The target is a ComK family protein from an Acholeplasmataceae bacterium.

Target sequence: MIKYIINTPYGSKIIKQGEIVESKLNNLSIIKRLCLQNLFTYEGYLKAVTKIFNVKHNIPVYINKDNLFIPIKRVREYDNIWINYQTVLTFYETNSKTTIVFNDYEKIIINLKYNLFNRRVELLNRIVKYQKTSKNTPFLNLKP

Starting minibinder sequence: MLRLKRSEKEYEEFFREIMREIREQLRKNKNNKPKRAHLEKVARILEREYKKFEKKFKKEEKQ

Computed backbone of the complex, before any changes:
Amino acid sequence: MIKYIINTPYGSKIIKQGEIVESKLNNLSIIKRLCLQNLFTYEGYLKAVTKIFNVKHNIPVYINKDNLFIPIKRVREYDNIWINYQTVLTFYETNSKTTIVFNDYEKIIINLKYNLFNRRVELLNRIVKYQKTSKNTPFLNLKP
Amino acid sequence: MLRLKRSEKEYEEFFREIMREIREQLRKNKNNKPKRAHLEKVARILEREYKKFEKKFKKEEKQ
């Protein structure tokens, strides 16, 4: 399972539990590919989330049960990191930054304030809840 | 989930370092109840995970 994705001069590194996978694609391109593999476009997802939740930037991407990505900076920034929240055990504030602890007992410090990261986690949870509610509000049961 | 590649000492140092950081943040935020509540929850999560890790290493030492 992917933990996080960082850019490199030659593409990106996909950090998984127990291995590192190098790719020629940058980290945003990897997210876009994962979206397509799950039968939606990243751009369409952003348009929908922006409209429904009235948000502009740094939007978390809910792809499937195993892939819930939170960006730490603007998605086109070279030094953006995509954090897969599914692999996060917990997180806490460290000296105006955020320490993220993964389920495999590794940690990283990201250059993002704790309150900002936590707000993105909360938005991600709202997106997930919205998708569950929309799935359970069937077109088949339209009420007059 | 516990990875078995690292030594017991490396895992102990990982948890000790994090608990030290959390205790320092608790001291810095003694008058901030919401932040203290979160930090205490984080500490409880990590203590629970360390106890699971401890049991696994004790089982492996026996066999």

All structures and effects described here are predictions from computation, and none has been tested by experiment.

## Variant 1: R3N+Q25H

R3, in the binder's N-terminal loop, forms a salt bridge with target E106 and lies near the like-charged target K3. Q25, in helix 1, grazes target E93, T94 and N95. With R3N+Q25H in place, the binder is predicted to fall far short of its parent, the starting design. No reliable binding pose emerges. Losing the salt bridge may contribute, but the two changes cannot be separated.

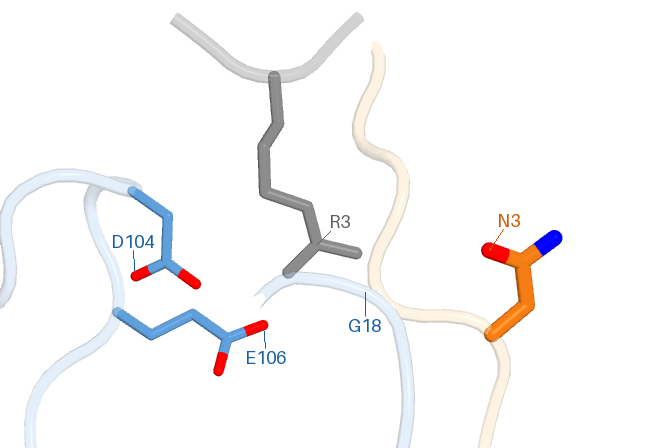
R3N, overlaid on the parent's pose, is shown near target G18, D104 and E106, with the old side chain gray, the new one orange and target residues blue. Here and below, any dashes link polar atoms that lie close in one sampled model; a bond that most other predictions lack is treated as absent in the text.

## Variant 2: E49S

E49, in helix 2, rests against target L89 and Y105 and hydrogen-bonds to the tyrosine. Predicted binding drops sharply with E49S, and the binder cannot be placed with confidence. Serine is polar but probably too short to reach either partner.

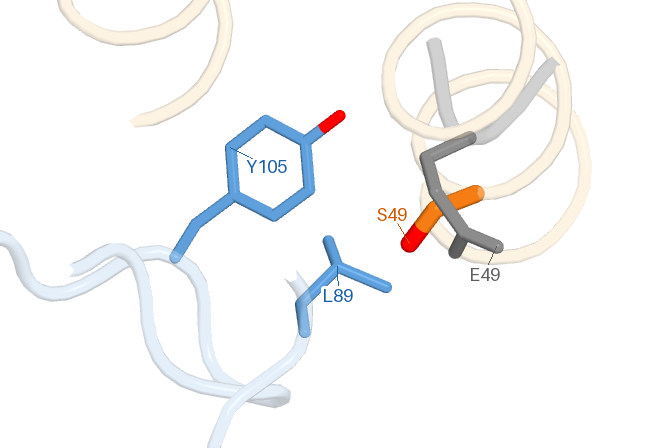
E49S is shown with target L89 and Y105.

## Variant 3: E49M

Methionine now replaces the same glutamate beside target L89 and Y105. The computed effect of E49M, judged against the parent, is a large reduction in binding. Again the pose is uncertain. Methionine has the reach that serine lacks, so the site seems to need the carboxylate as well as the length.

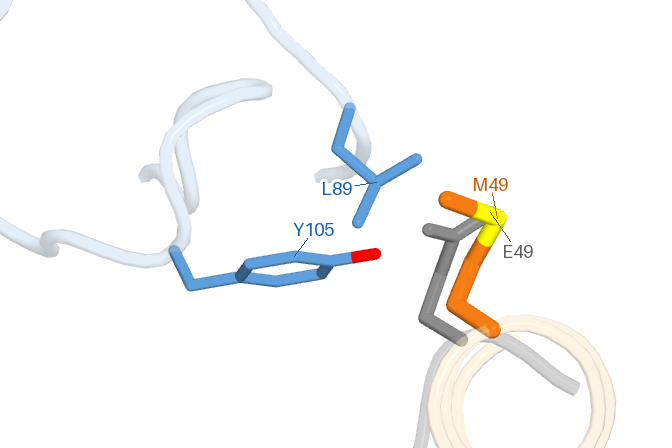
E49M is shown with target L89 and Y105.

## Variant 4: F14W

F14, in helix 1, lies against target V101, Y105, E106 and K107. With F14W in place, the modelled binder greatly underperforms the parent. It finds no convincing position on the target. Tryptophan is also aromatic, but its larger ring system may not fit the space these residues enclose.

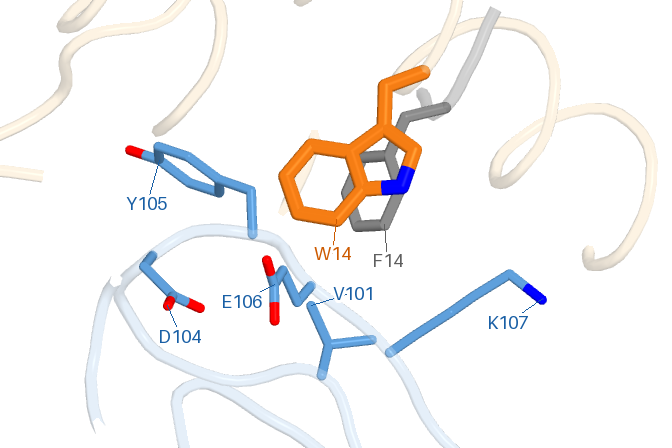
F14W is shown with target V101 and D104 through K107.

## Variant 5: I18V

I18, one turn further along helix 1, contacts target Y92, V101 and K107. Predicted binding goes up with I18V, and this variant becomes the parent. V18 keeps Y92 and K107 but releases V101. Binder Q25 settles against target E93, and binder V42 moves from target Y92 to T90. Removing a methyl group may let the helices sit more comfortably while keeping the contact hydrophobic.

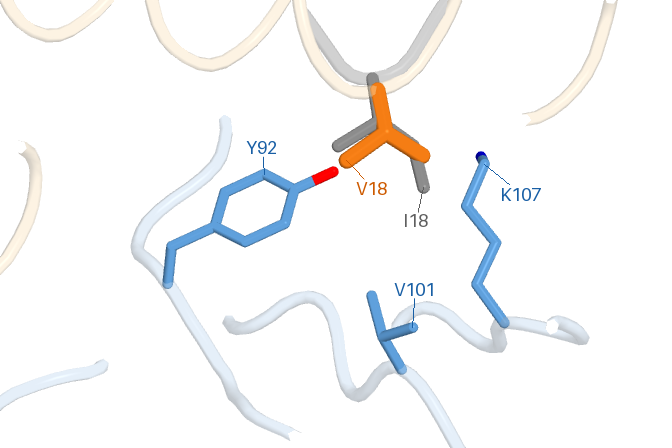
I18V is shown with target Y92, V101 and K107.

## Variant 6: E49I

The parent still has E49 against target L89 and Y105, hydrogen-bonded to the latter. The modelled effect of E49I is a steep loss of binding, with no dependable pose. Isoleucine might seem suited to leucine and tyrosine neighbours, but its failure, like those of serine and methionine, suggests a need for both reach and a polar tip.

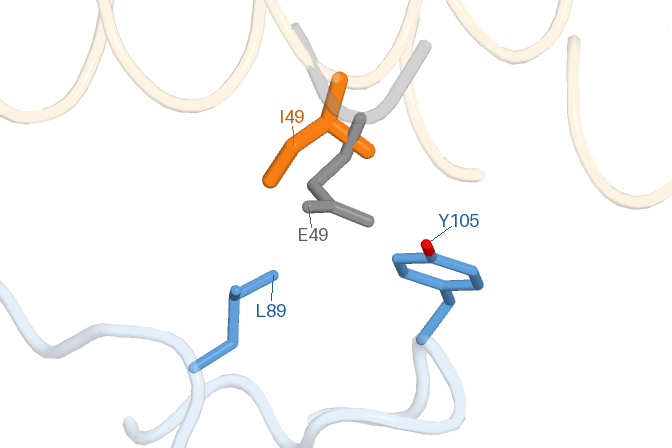
E49I is shown with target L89 and Y105.

## Variant 7: F15I+E17Y

In helix 1, F15 leans on target Y105, while E17 lies along target K107 and forms a salt bridge with it. With F15I+E17Y in place, the binder is expected to bind far less well than the parent. Its placement becomes unreliable. An aromatic contact and a charge pair are removed together, and either could account for the loss.

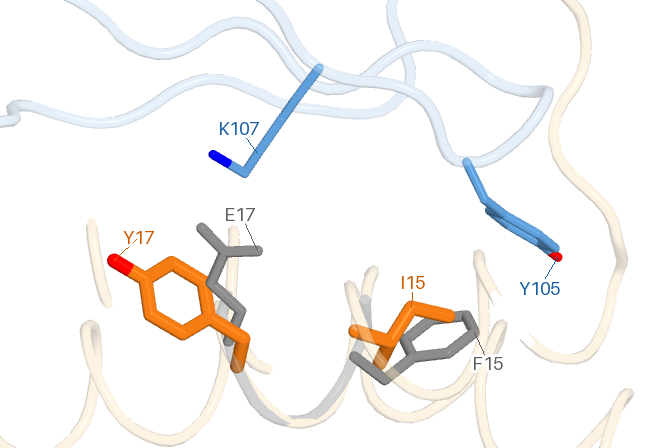
F15I+E17Y, overlaid on the parent's pose, is shown with target Y105 and K107.

## Variant 8: E17K

This change reverses the charge of E17, the salt-bridge partner of target K107. Computed binding falls steeply with E17K. The new lysine makes no lasting contact with the target, and is probably repelled by K107. Together with the previous variant, this points to a preference for an acidic residue here.

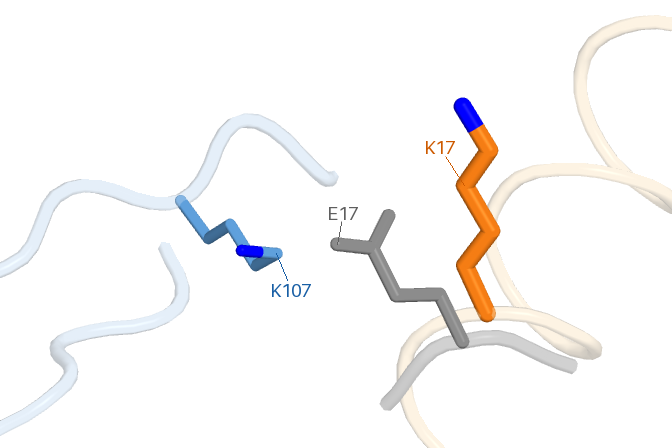
E17K is shown with target K107.

## Variant 9: L39F

L39, in helix 2, only brushes target Y92. The predicted effect of L39F on binding is an improvement, and the change joins I18V in the parent. F39 itself just grazes target T90 and F91, but the pose shifts. Binder V18 trades target Y92 for V101, Q25 meets Y92, and H38 hydrogen-bonds to T90. Binder R6 loses its bond to the target D104 backbone, and Y11 leaves Y105. The benefit probably comes from reseating the binder more than from the ring's own contacts.

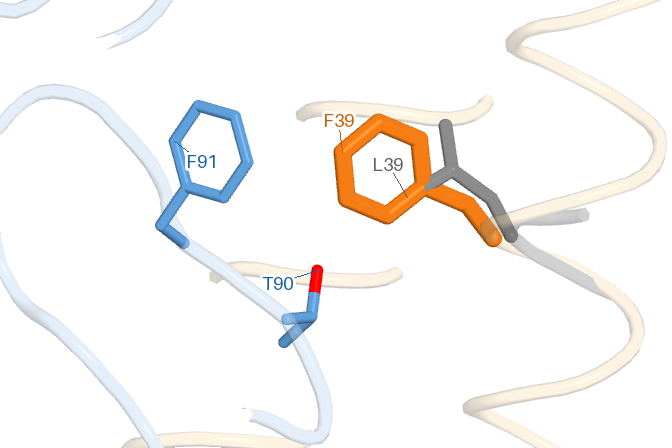
L39F is shown with target T90 and F91, the old binder being overlaid on the new pose.

## Variant 10: H38R+E49S

In the current parent, H38 of helix 2 hydrogen-bonds to target T90, and E49 rests against target Y105. With H38R+E49S in place, the binder is predicted to trail the parent badly. No trustworthy pose is found. E49S was very damaging alone in the starting design and could suffice here, so the pair reveals little about arginine.

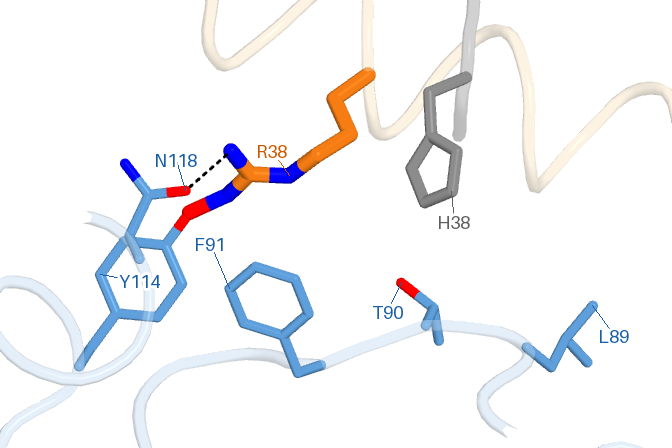
H38R is shown with target L89, T90, F91, Y114 and N118.

## Variant 11: L46V+Y50F

L46, in helix 2, sits against target L89 and Y105, whereas Y50 has no persistent target contact. Modelled binding goes down heavily with L46V+Y50F. V46 merely skims target T90, and F50 remains out of contact. The pose shifts, gaining a backbone hydrogen bond from binder M1 to target I20 and returning binder R3 to target E106 and K3. However, the binder–target pairs V18–V101, Q25–Y92 and H38–T90 are lost. Valine's shorter reach is a plausible cause, although Y50F may contribute.

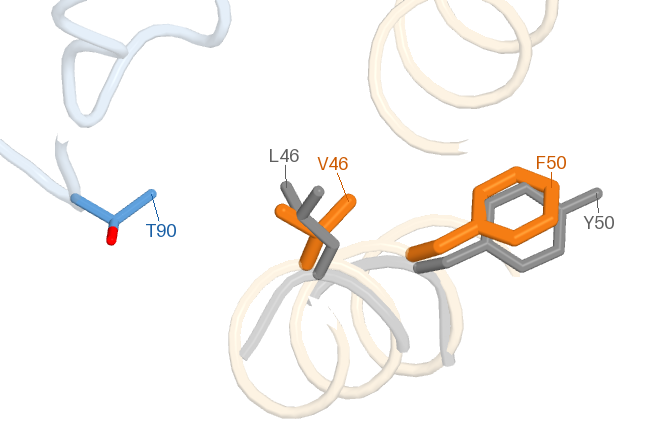
L46V+Y50F is shown with target T90, the old binder being overlaid on the new pose.

## Variant 12: H38R

H38, the hydrogen-bond partner of target T90, is now changed alone. The computed effect of H38R is a reduction in binding, though a smaller one than with E49S included. R38 lies against target Y114 instead, and the pose shifts. Binder V18 returns from target V101 to Y92, Y11 regains Y105, Q25 leaves Y92, and E21 exchanges packing for a hydrogen bond to Y92. Arginine is probably too long to preserve histidine's arrangement at T90.

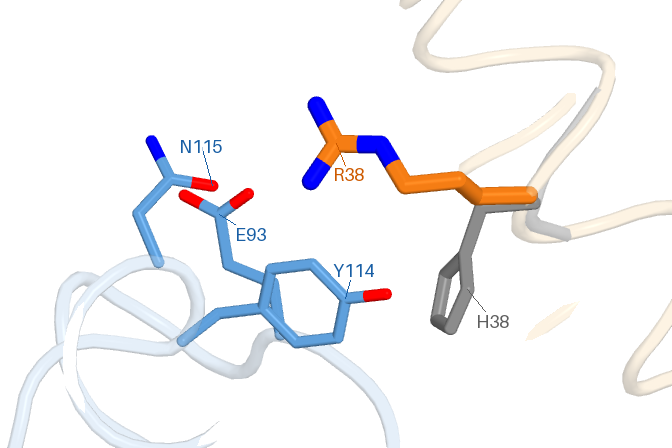
H38R is shown with target E93, Y114 and N115, the old binder being overlaid on the new pose.

## Variant 13: V18M

V18 nestles against target V101 and K107. With V18M in place, the predicted binding is far weaker than the parent's, and no well-defined pose remains. Valine outperforms both isoleucine and methionine, which suggests that space here is tight.

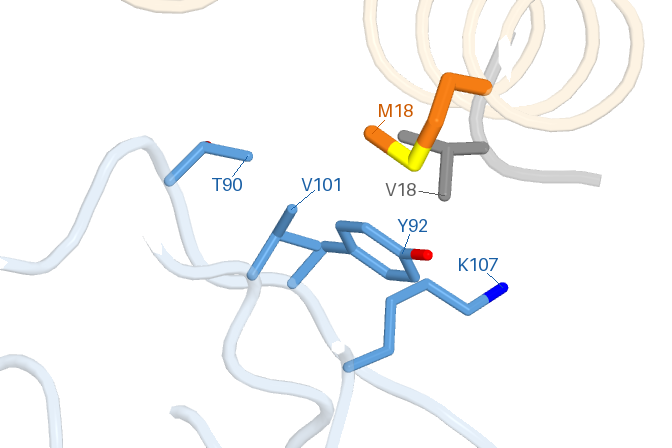
V18M is shown with target T90, Y92, V101 and K107.

## Variant 14: K59E

K59, near the end of helix 2, makes no stable contact with the target. Predicted binding stays about the same with K59E, and the parent is retained. E59 is likewise clear of the target, which probably explains why the charge reversal is tolerated.

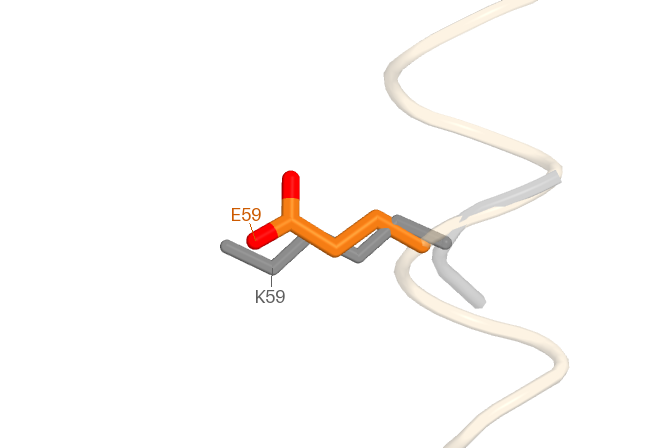
K59E is shown with no target residue close enough to draw.

## Variant 15: E21D+A37K

E21, in helix 1, lies against target Y92, while A37, in helix 2, has no regular target partner. The modelled effect of E21D+A37K is improved binding, and both changes are carried forward. D21 stays against Y92 and adds a hydrogen bond to it, while K37 stays off the target. Binder F39 now reaches Y92 and R6 regains the target D104 backbone, although binder I45 and L46 release target L89. The shorter acid may present its carboxylate better to the tyrosine, but neither change is tested alone.

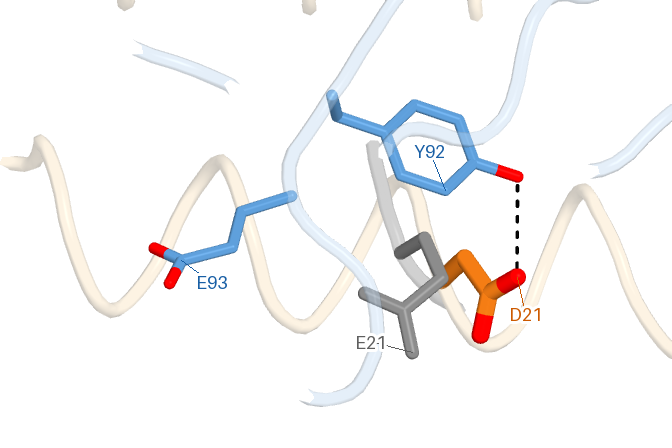
E21D is shown with target Y92 and E93.

## Variant 16: F14R

F14 still occupies the patch formed by target V101, Y105, E106 and K107. With F14R in place, the binder is predicted to underperform the parent. R14 keeps Y105 and hydrogen-bonds to the target D104 backbone, but gives up the rest of the patch. Binder Y11 and V18 gain contact with Y105, and D21 forms a salt bridge with K107. Meanwhile, binder M1, L2 and L4 lose their hold on target E19, I20 and G18. Given the tryptophan result, the site appears to prefer a nonpolar ring of phenylalanine's size.

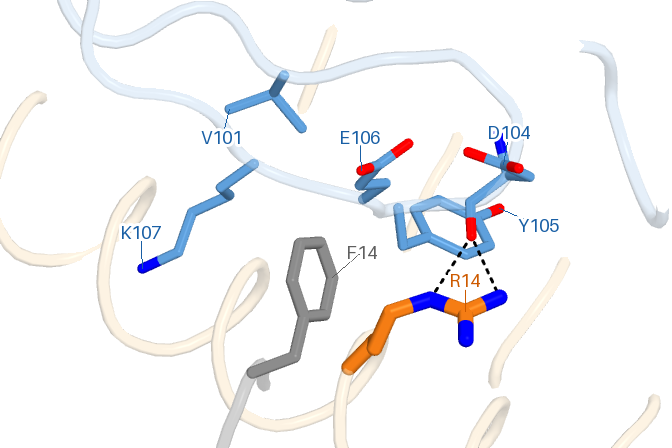
F14R is shown with target V101 and D104 through K107.

## What the target favors

The best design is variant 15, which carries I18V+E21D+A37K+L39F. It has a confidently modelled interface and is predicted to bind far better than the starting design.

Final sequence: MLRLKRSEKEYEEFFREVMRDIREQLRKNKNNKPKRKHFEKVARILEREYKKFEKKFKKEEKQ

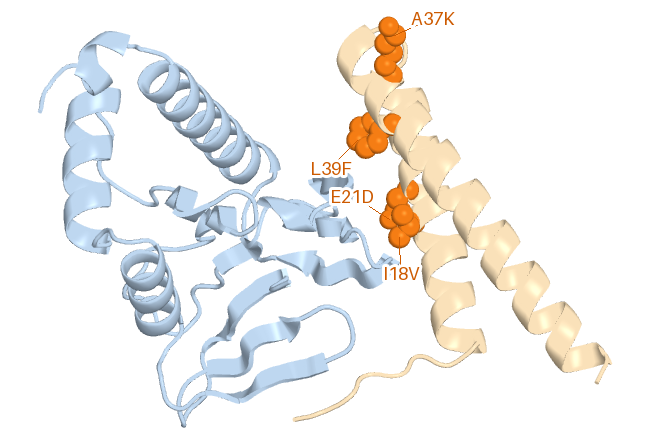
The final complex shows the target in pale blue and the binder in pale orange, with side chains that differ from the start as orange spheres.

The predictions favor a close fit between helix 1 and the target strands bearing Y92, V101, Y105 and K107. This calls for phenylalanine at binder position 14, a small hydrophobic residue at 18, and an acid at 17 opposite K107. Binder D21, I22, Q25 and F39 gather around target Y92, with the evidence for aspartate coming only from a paired change.

On helix 2, the predictions favor histidine at 38 for target T90, phenylalanine at 39, and glutamate at 49 beside target Y105, even though the final model shows no hydrogen bond from E49. Binder F15 and L46 also meet Y105 and seem worth keeping, though neither is changed alone. In the N-terminal loop, L2 and L4 make backbone hydrogen bonds with target I20 and G18, while R6 bonds to the D104 and Y105 backbone and pairs with E106.

The predictions disfavor larger side chains at binder positions 14 and 18, positive charge at 14 and 17, arginine at 38, and short or nonpolar replacements for E49. Position 59, away from the interface, appears to accept either charge.